Substitutions in a nanobody directed at an MpsC domain protein

The target was the Na+-translocating membrane potential-generating system MpsC domain-containing protein of Epulopiscium sp. Nele67-Bin004.

Target sequence: MKRNIKKVSKIVNELTMFLLEHQSTNIKVGVRNFDDKVVITAVAEDIEKMDIAVTNLKKSLSYPRTREIEEYCWELTGESETESGLAIVGSMVDEATIDYDETQLYVQLTRLIKK

Starting nanobody, numbered sequentially like the target: DVQLVESGGGLVQAGGSLRVSCAASGRTFGSRARGWFRQAPGKEREFVAAIDYSGDSTYYADSVKGRFTISRDSAKNTVYLQMNSLKPEDTAVYYCAAGPLIIRNGRITLNPIEYWGQGTQVTVSS

Predicted structure:
Amino acid sequence: MKRNIKKVSKIVNELTMFLLEHQSTNIKVGVRNFDDKVVITAVAEDIEKMDIAVTNLKKSLSYPRTREIEEYCWELTGESETESGLAIVGSMVDEATIDYDETQLYVQLTRLIKK
Amino acid sequence: DVQLVESGGGLVQAGGSLRVSCAASGRTFGSRARGWFRQAPGKEREFVAAIDYSGDSTYYADSVKGRFTISRDSAKNTVYLQMNSLKPEDTAVYYCAAGPLIIRNGRITLNPIEYWGQGTQVTVSS
Repeated sequence: MKRNIKKVSKIVNELTMFLLEHQSTNIKVGVRNFDDKVVITAVAEDIEKMDIAVTNLKKSLSYPRTREIEEYCWELTGESETESGLAIVGSMVDEATIDYDETQLYVQLTRLIKK
Repeated sequence: DVQLVESGGGLVQAGGSLRVSCAASGRTFGSRARGWFRQAPGKEREFVAAIDYSGDSTYYADSVKGRFTISRDSAKNTVYLQMNSLKPEDTAVYYCAAGPLIIRNGRITLNPIEYWGQGTQVTVSS
């Protein structure tokens, strides 16, 4: 079983939990696998306290991905059933795109696959 | 139609200040991040500054931190770039832009860019 599959699944789980905790009424999540990357897209409607949600996303996703930090976060909670929050997501992605308006939040996460 | 129109560019002496403006028409710009890019002759267009939808968060390229300030006036649907302590290397065409925020390598910028202005020339003489 590839550790990368578990990491992608963890990202989807934590992002979905975050959006549900912000009371979203409709969440669409897509995962696209490419040879060199995985792209995860979420569109969430009716986010409660959008400014806070966006601030938390920006804060958690603003740290650069490094091998040391990614493995440290994974060793702490990656395979645990315990909630890890957005910090572990930030440690596993290379790029995040955030866009929003009054009713909808769009998030795209890109995880590059190491050679 | 959505249009971005820059104004306020010009010639200024090194150490001086200049303020450029970007007015937007269309309903969608009140809900998007706005920003500035610049392109010097023979160089790639580079990120300068961005301000998010709410106006509460601002982001700057390292080369302009402490010298440039981005702000927005939601009532006028206009974004400003106050440029202080200008250097000859700040000489470029400055482009207003709108689009989502992107976070890469711990840095925040504006991308992908869906809307661009026509650009305004800023020239800093020594």

All structures and binding effects described here came from computation rather than measurement.

1. Tyr53→Gly removed a CDR2 ring that lay against target Tyr100 and hydrogen-bonded to target Glu102. The design was predicted to bind worse than the starting nanobody, which remained the current lead. It could not be placed reliably, probably because glycine supplied neither an aromatic surface nor a hydroxyl.

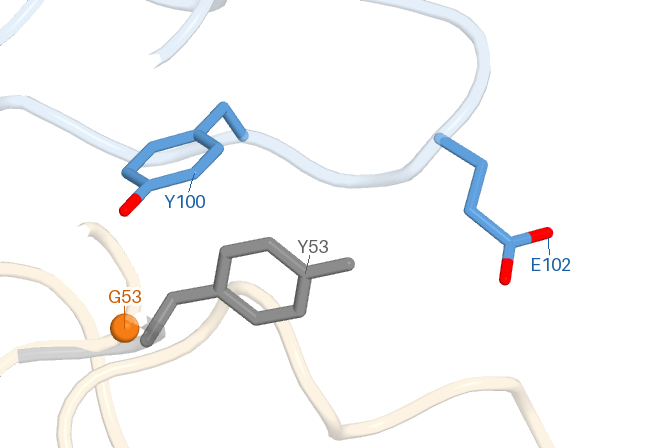
Tyr53→Gly beside target Tyr100 and Glu102, with the old side chain gray, the new one orange and target residues blue. In every panel, a dashed line is a polar contact in that particular model; the description keeps to bonds found in a majority of the models.

2. Asp52→Ser replaced the CDR2 salt-bridge partner of target Lys58, and Asn111→Ser altered a CDR3 residue without steady target contact. Computed binding went down, and the pair was dropped. The binding position became uncertain; losing the charge pair was a plausible but unisolated cause.

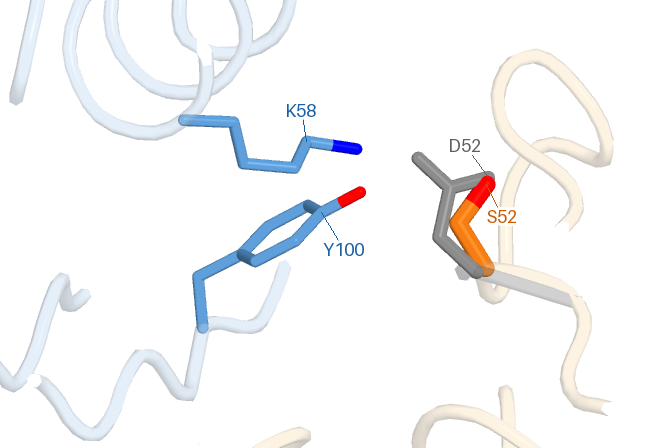
Asp52→Ser near target Lys58 and Tyr100, overlaid on the earlier pose.

3. Gly106→Glu and Pro112→Lys added charges to CDR3, where the glycine had grazed target Ser62, Tyr63 and Pro64 and the proline had no stable contact. The model judged this design less likely to bind, so the current lead stood. No dependable pose emerged. Either substitution might have disturbed the loop's shape.

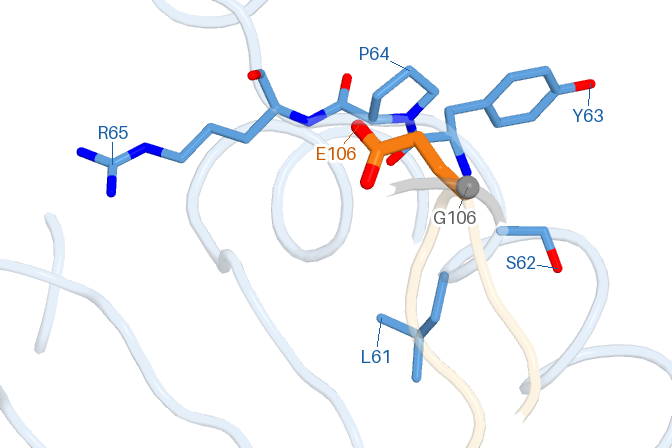
Gly106→Glu near target Ser62, Tyr63 and Pro64, overlaid on the earlier pose.

4. Arg32→His replaced a CDR1 residue salt-bridged to target Asp99, while Pro100→Ala replaced a CDR3 residue resting on target Thr97 and Asp99. The modelled interaction became much stronger, making this the current lead. His32 hydrogen-bonded to target Asp99 and the Tyr100 backbone, and lay against both residues and Asp101. Ala100 still touched target Asp99, and binder Phe29 gained contact with target Val43, Gln104 and Tyr106. The more compact residues may together have let CDR1 settle closer.

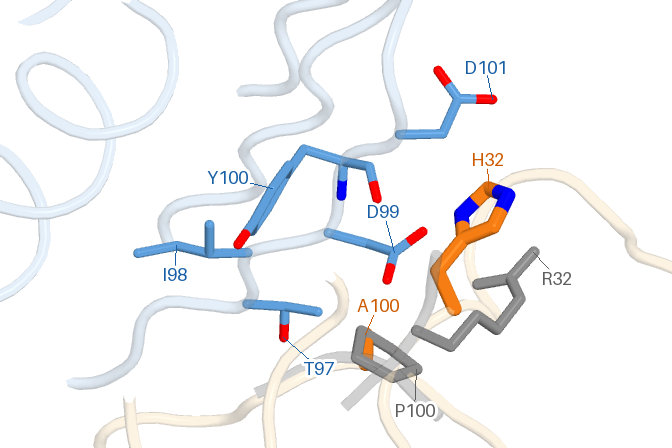
Arg32→His and Pro100→Ala along target Thr97 to Asp101.

5. Tyr59→Gln changed a CDR2 residue hydrogen-bonded to target Lys58, and Ala100→Trp enlarged the side chain against target Asp99. The pair was predicted to be very harmful and was discarded. Gln59 made no lasting contact. Trp100 reached target Thr97, Asp99 and Tyr106, but binder Ser31 and Ala33 lost their backbone hydrogen bonds to target Asp99, suggesting that the bulky ring displaced CDR1.

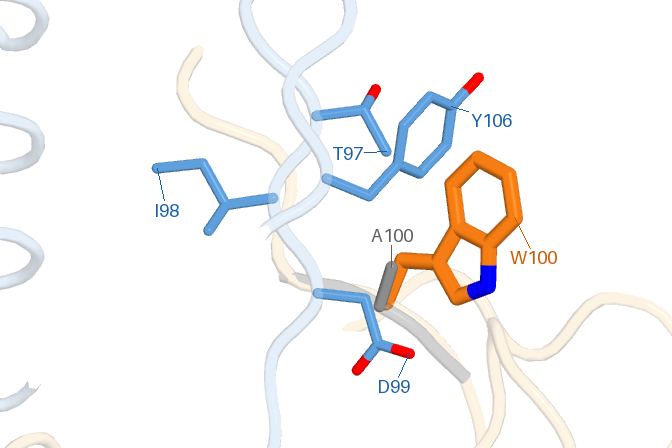
Ala100→Trp among target Thr97, Asp99 and Tyr106.

6. Ser54→Phe replaced a CDR2 residue hydrogen-bonded to target Tyr100, and Arg104→His replaced the CDR3 salt-bridge partner of target Glu95. Computed binding fell, and neither was kept. Phe54 lay against target Met50, Tyr100 and Glu102, while His104 hydrogen-bonded to target Glu95. The new nonpolar contact apparently did not repay the lost polar interactions.

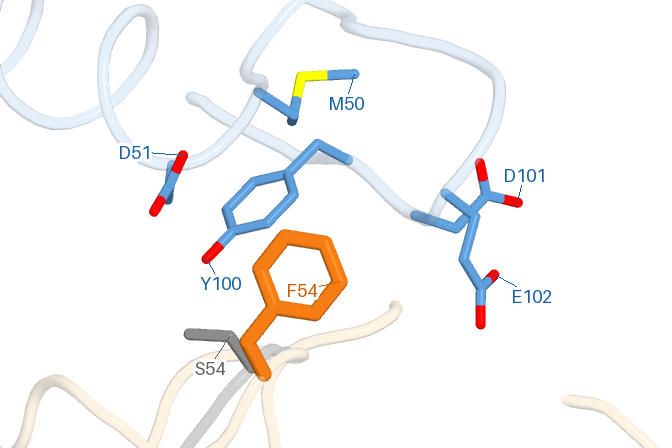
Ser54→Phe near target Met50, Tyr100 and Glu102.

7. Phe29→Val shrank the residue against target Val43, Gln104 and Tyr106, and Ala100→Gly removed the methyl group against target Asp99. This design was predicted to bind much worse and was rejected. Val29 lost contact, Gly100 only skimmed the target strand, and binder residues 30 to 32 lost their backbone hydrogen bonds to target Asp99. Either truncation could have loosened CDR1.

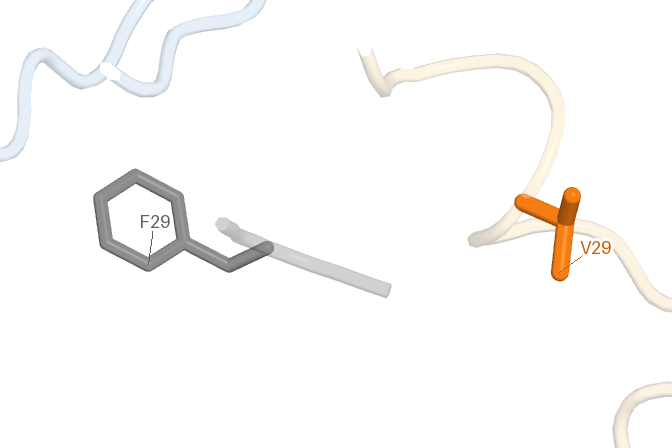
Phe29→Val, with the old binder overlaid on the new pose and no target residue close enough to draw.

8. Asp52→Thr replaced the residue engaging target Lys58 and Tyr100, while Ile102→Pro changed a CDR3 residue lying against target Glu95. The modelled interaction weakened greatly, leaving the current lead in place. The nanobody had no reliable pose. Threonine could not form the salt bridge, and proline may have distorted the CDR3 stretch paired with the target strand.

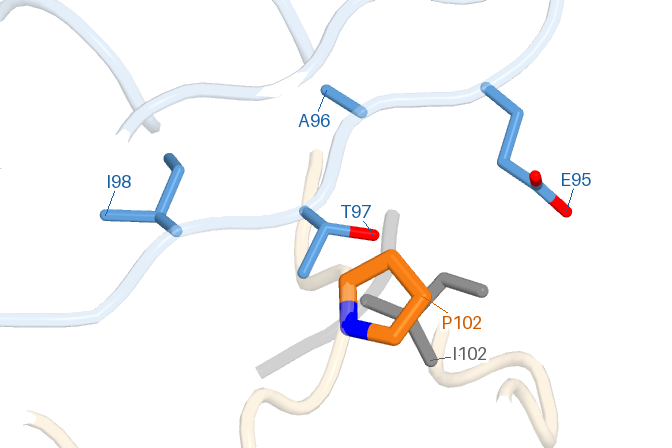
Ile102→Pro beside target Glu95 to Ile98, overlaid on the earlier pose.

9. Ile102→Leu, made alone, moved the branch point of the side chain against target Glu95. It was predicted to be helpful and gave a new current lead. Leu102 kept that contact and binder Ile103 came to touch target Lys58, although binder Phe29 left its site. Branching farther from the backbone may have eased the fit, but the contacts did not clearly explain the gain.

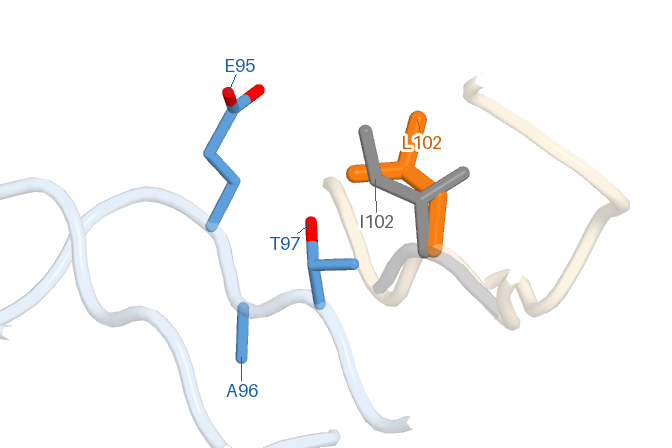
Ile102→Leu beside target Glu95, Ala96 and Thr97.

10. Phe29→Met changed a residue that now only brushed target Gln104, and Glu114→Asp shortened a CDR3 residue without steady contact. The pair was predicted to be harmless but offered no gain, and was not adopted. Neither new side chain engaged the target, consistent with the unchanged result.

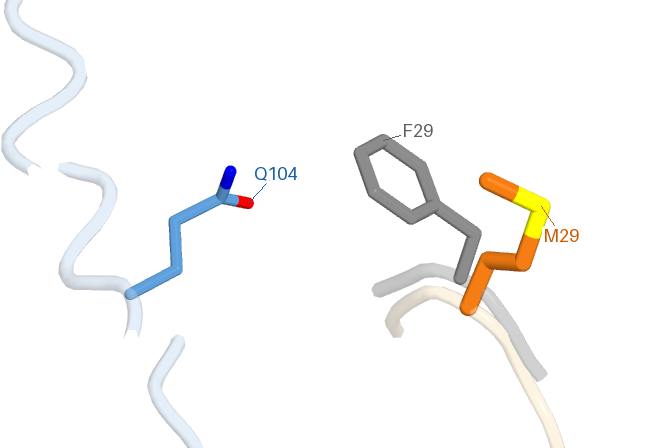
Phe29→Met near target Gln104.

11. Leu101→Ile altered the CDR3 residue whose backbone hydrogen-bonded to that of target Ile98. Computed binding went down, so leucine stayed. The backbone bond survived, but binder Ile108 lost contact with target Lys58. Branching next to the backbone may have shifted the loop.

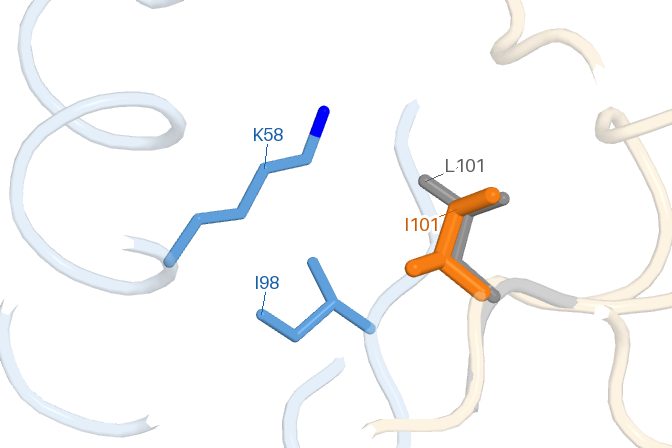
Leu101→Ile near target Lys58 and Ile98.

12. Leu102→Ile restored the original residue against target Glu95, and Gly106→Ser changed a residue now sharing a backbone hydrogen bond with target Ser62. By the model, the design was less likely to bind, and it was set aside. Ile102 still touched target Glu95, and Ser106 bonded to the target Ser62 backbone. The decline agreed with the preference for leucine in design 9, though serine may have contributed.

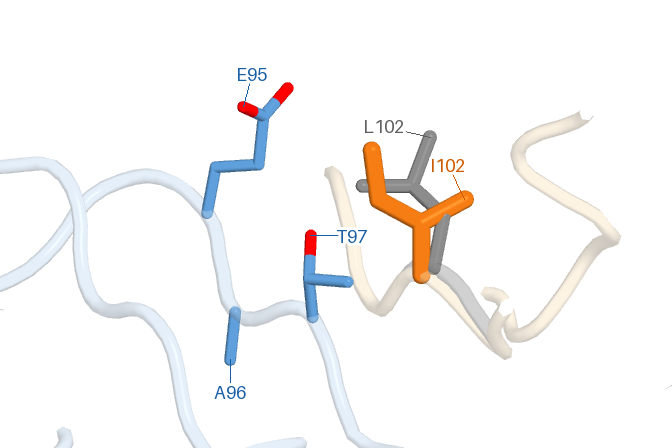
Leu102→Ile beside target Glu95, Ala96 and Thr97.

13. Tyr53→Phe removed the hydroxyl from a ring that spanned target Tyr100 to Glu102 and hydrogen-bonded to the latter. Ile108→Leu reshaped a CDR3 residue touching target Lys58. Predicted binding was far worse, and the current lead was retained. Phe53 shifted toward target Val54 and Ile98, Leu108 lost contact, and binder Glu114 approached the like-charged target Asp99 as CDR1 lost backbone bonds to it. The hydroxyl may have helped fix the pose, although it was not tested separately.

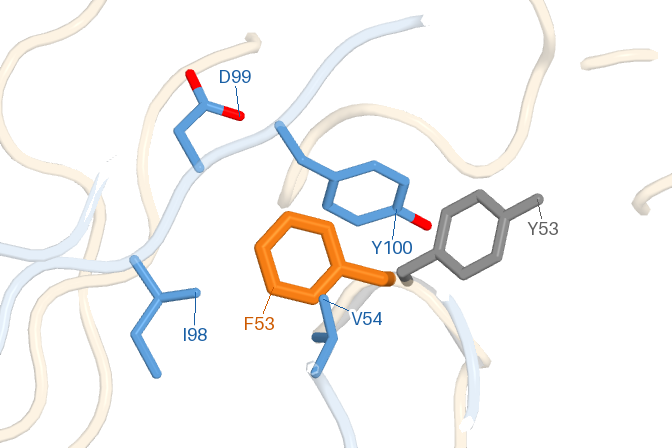
Tyr53→Phe near target Val54 and Ile98 to Tyr100, with the old binder overlaid on the new pose.

14. Phe29→Met again replaced the residue brushing target Gln104, this time with Ile113→Ser at a CDR3 position lacking steady contact. The modelled interaction grew stronger, and the design became the current lead. Met29 nestled against target Asp99, Gln104 and Tyr106, and binder Gly30 gained a backbone hydrogen bond to target Asp99. Since methionine had brought no gain in design 10, Ser113 may have helped indirectly while itself staying off the target.

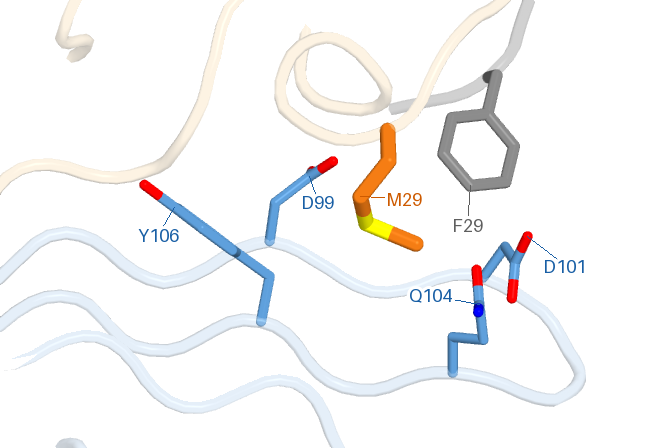
Phe29→Met among target Asp99, Gln104 and Tyr106.

15. His32→Arg replaced the residue against target Asp99 to Asp101, and Asp52→Ser replaced the one engaging target Lys58 and Tyr100. Computed binding dropped sharply, and both were discarded. Arg32 formed salt bridges with target Asp99 and Asp101, but Ser52 merely grazed target Tyr100, and binder Ser54 lost its backbone bond to that tyrosine. The added charge pairs apparently could not offset a loosened CDR2.

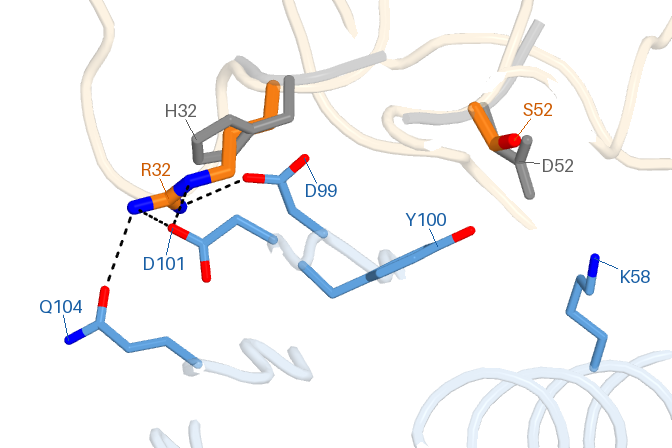
His32→Arg and Asp52→Ser near target Lys58, Asp99, Tyr100 and Asp101.

16. Met29→Phe and His32→Arg restored the original CDR1, replacing residues that together covered target Asp99 to Asp101, Gln104 and Tyr106. The reversion was predicted to be very harmful and was not kept. Phe29 lost contact, Arg32 held only a salt bridge to target Asp99, and binder Gly30 and Ser31 lost their backbone bonds to it. Close fit seemed to matter more here than opposite charge.

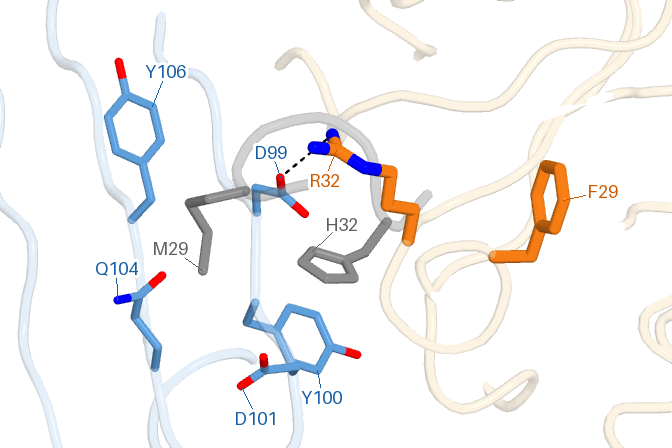
His32→Arg and Met29→Phe near target Asp99 to Asp101, Gln104 and Tyr106.

Design 14 was the best overall, carrying Phe29→Met, Arg32→His, Pro100→Ala, Ile102→Leu and Ile113→Ser. It had a confidently modelled interface and was predicted to bind far better than the starting nanobody.

Final sequence: DVQLVESGGGLVQAGGSLRVSCAASGRTMGSHARGWFRQAPGKEREFVAAIDYSGDSTYYADSVKGRFTISRDSAKNTVYLQMNSLKPEDTAVYYCAAGALLIRNGRITLNPSEYWGQGTQVTVSS

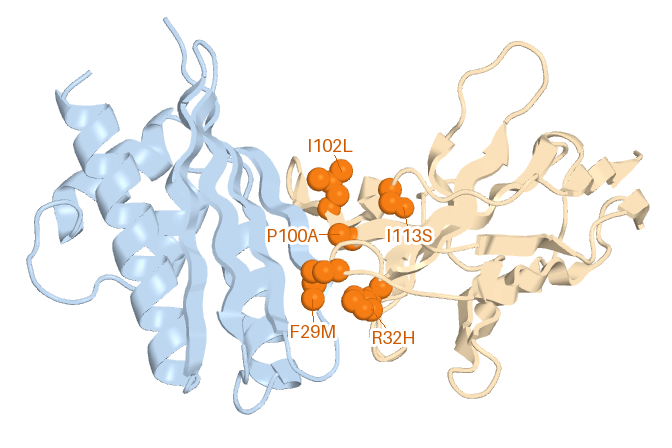
The final complex, with the target pale blue, the binder pale orange and side chains differing from the start shown as orange spheres.

The predictions favored a binder that paired its CDR3 backbone with target Ala96 and Ile98, using leucines at binder positions 101 and 102, with Arg104 opposite target Glu95. Around target Asp99, they favored hydrogen bonds from the CDR1 backbone, supported by a compact His32, a small Ala100 and a flexible Met29 accompanied by Ser113. In CDR2, they favored Tyr53 and a small polar Ser54 against the target's Tyr100 to Glu102 region, with acidic Asp52 and hydrogen-bonding Tyr59 facing target Lys58.

The models disfavored glycine at binder position 53 and isoleucine at 101 or 102. On the less direct evidence of paired substitutions, they also disfavored losing the charge at 52 or the hydroxyl at 53, arginine at 32, tryptophan or glycine at 100, proline at 102, and replacing Gly106.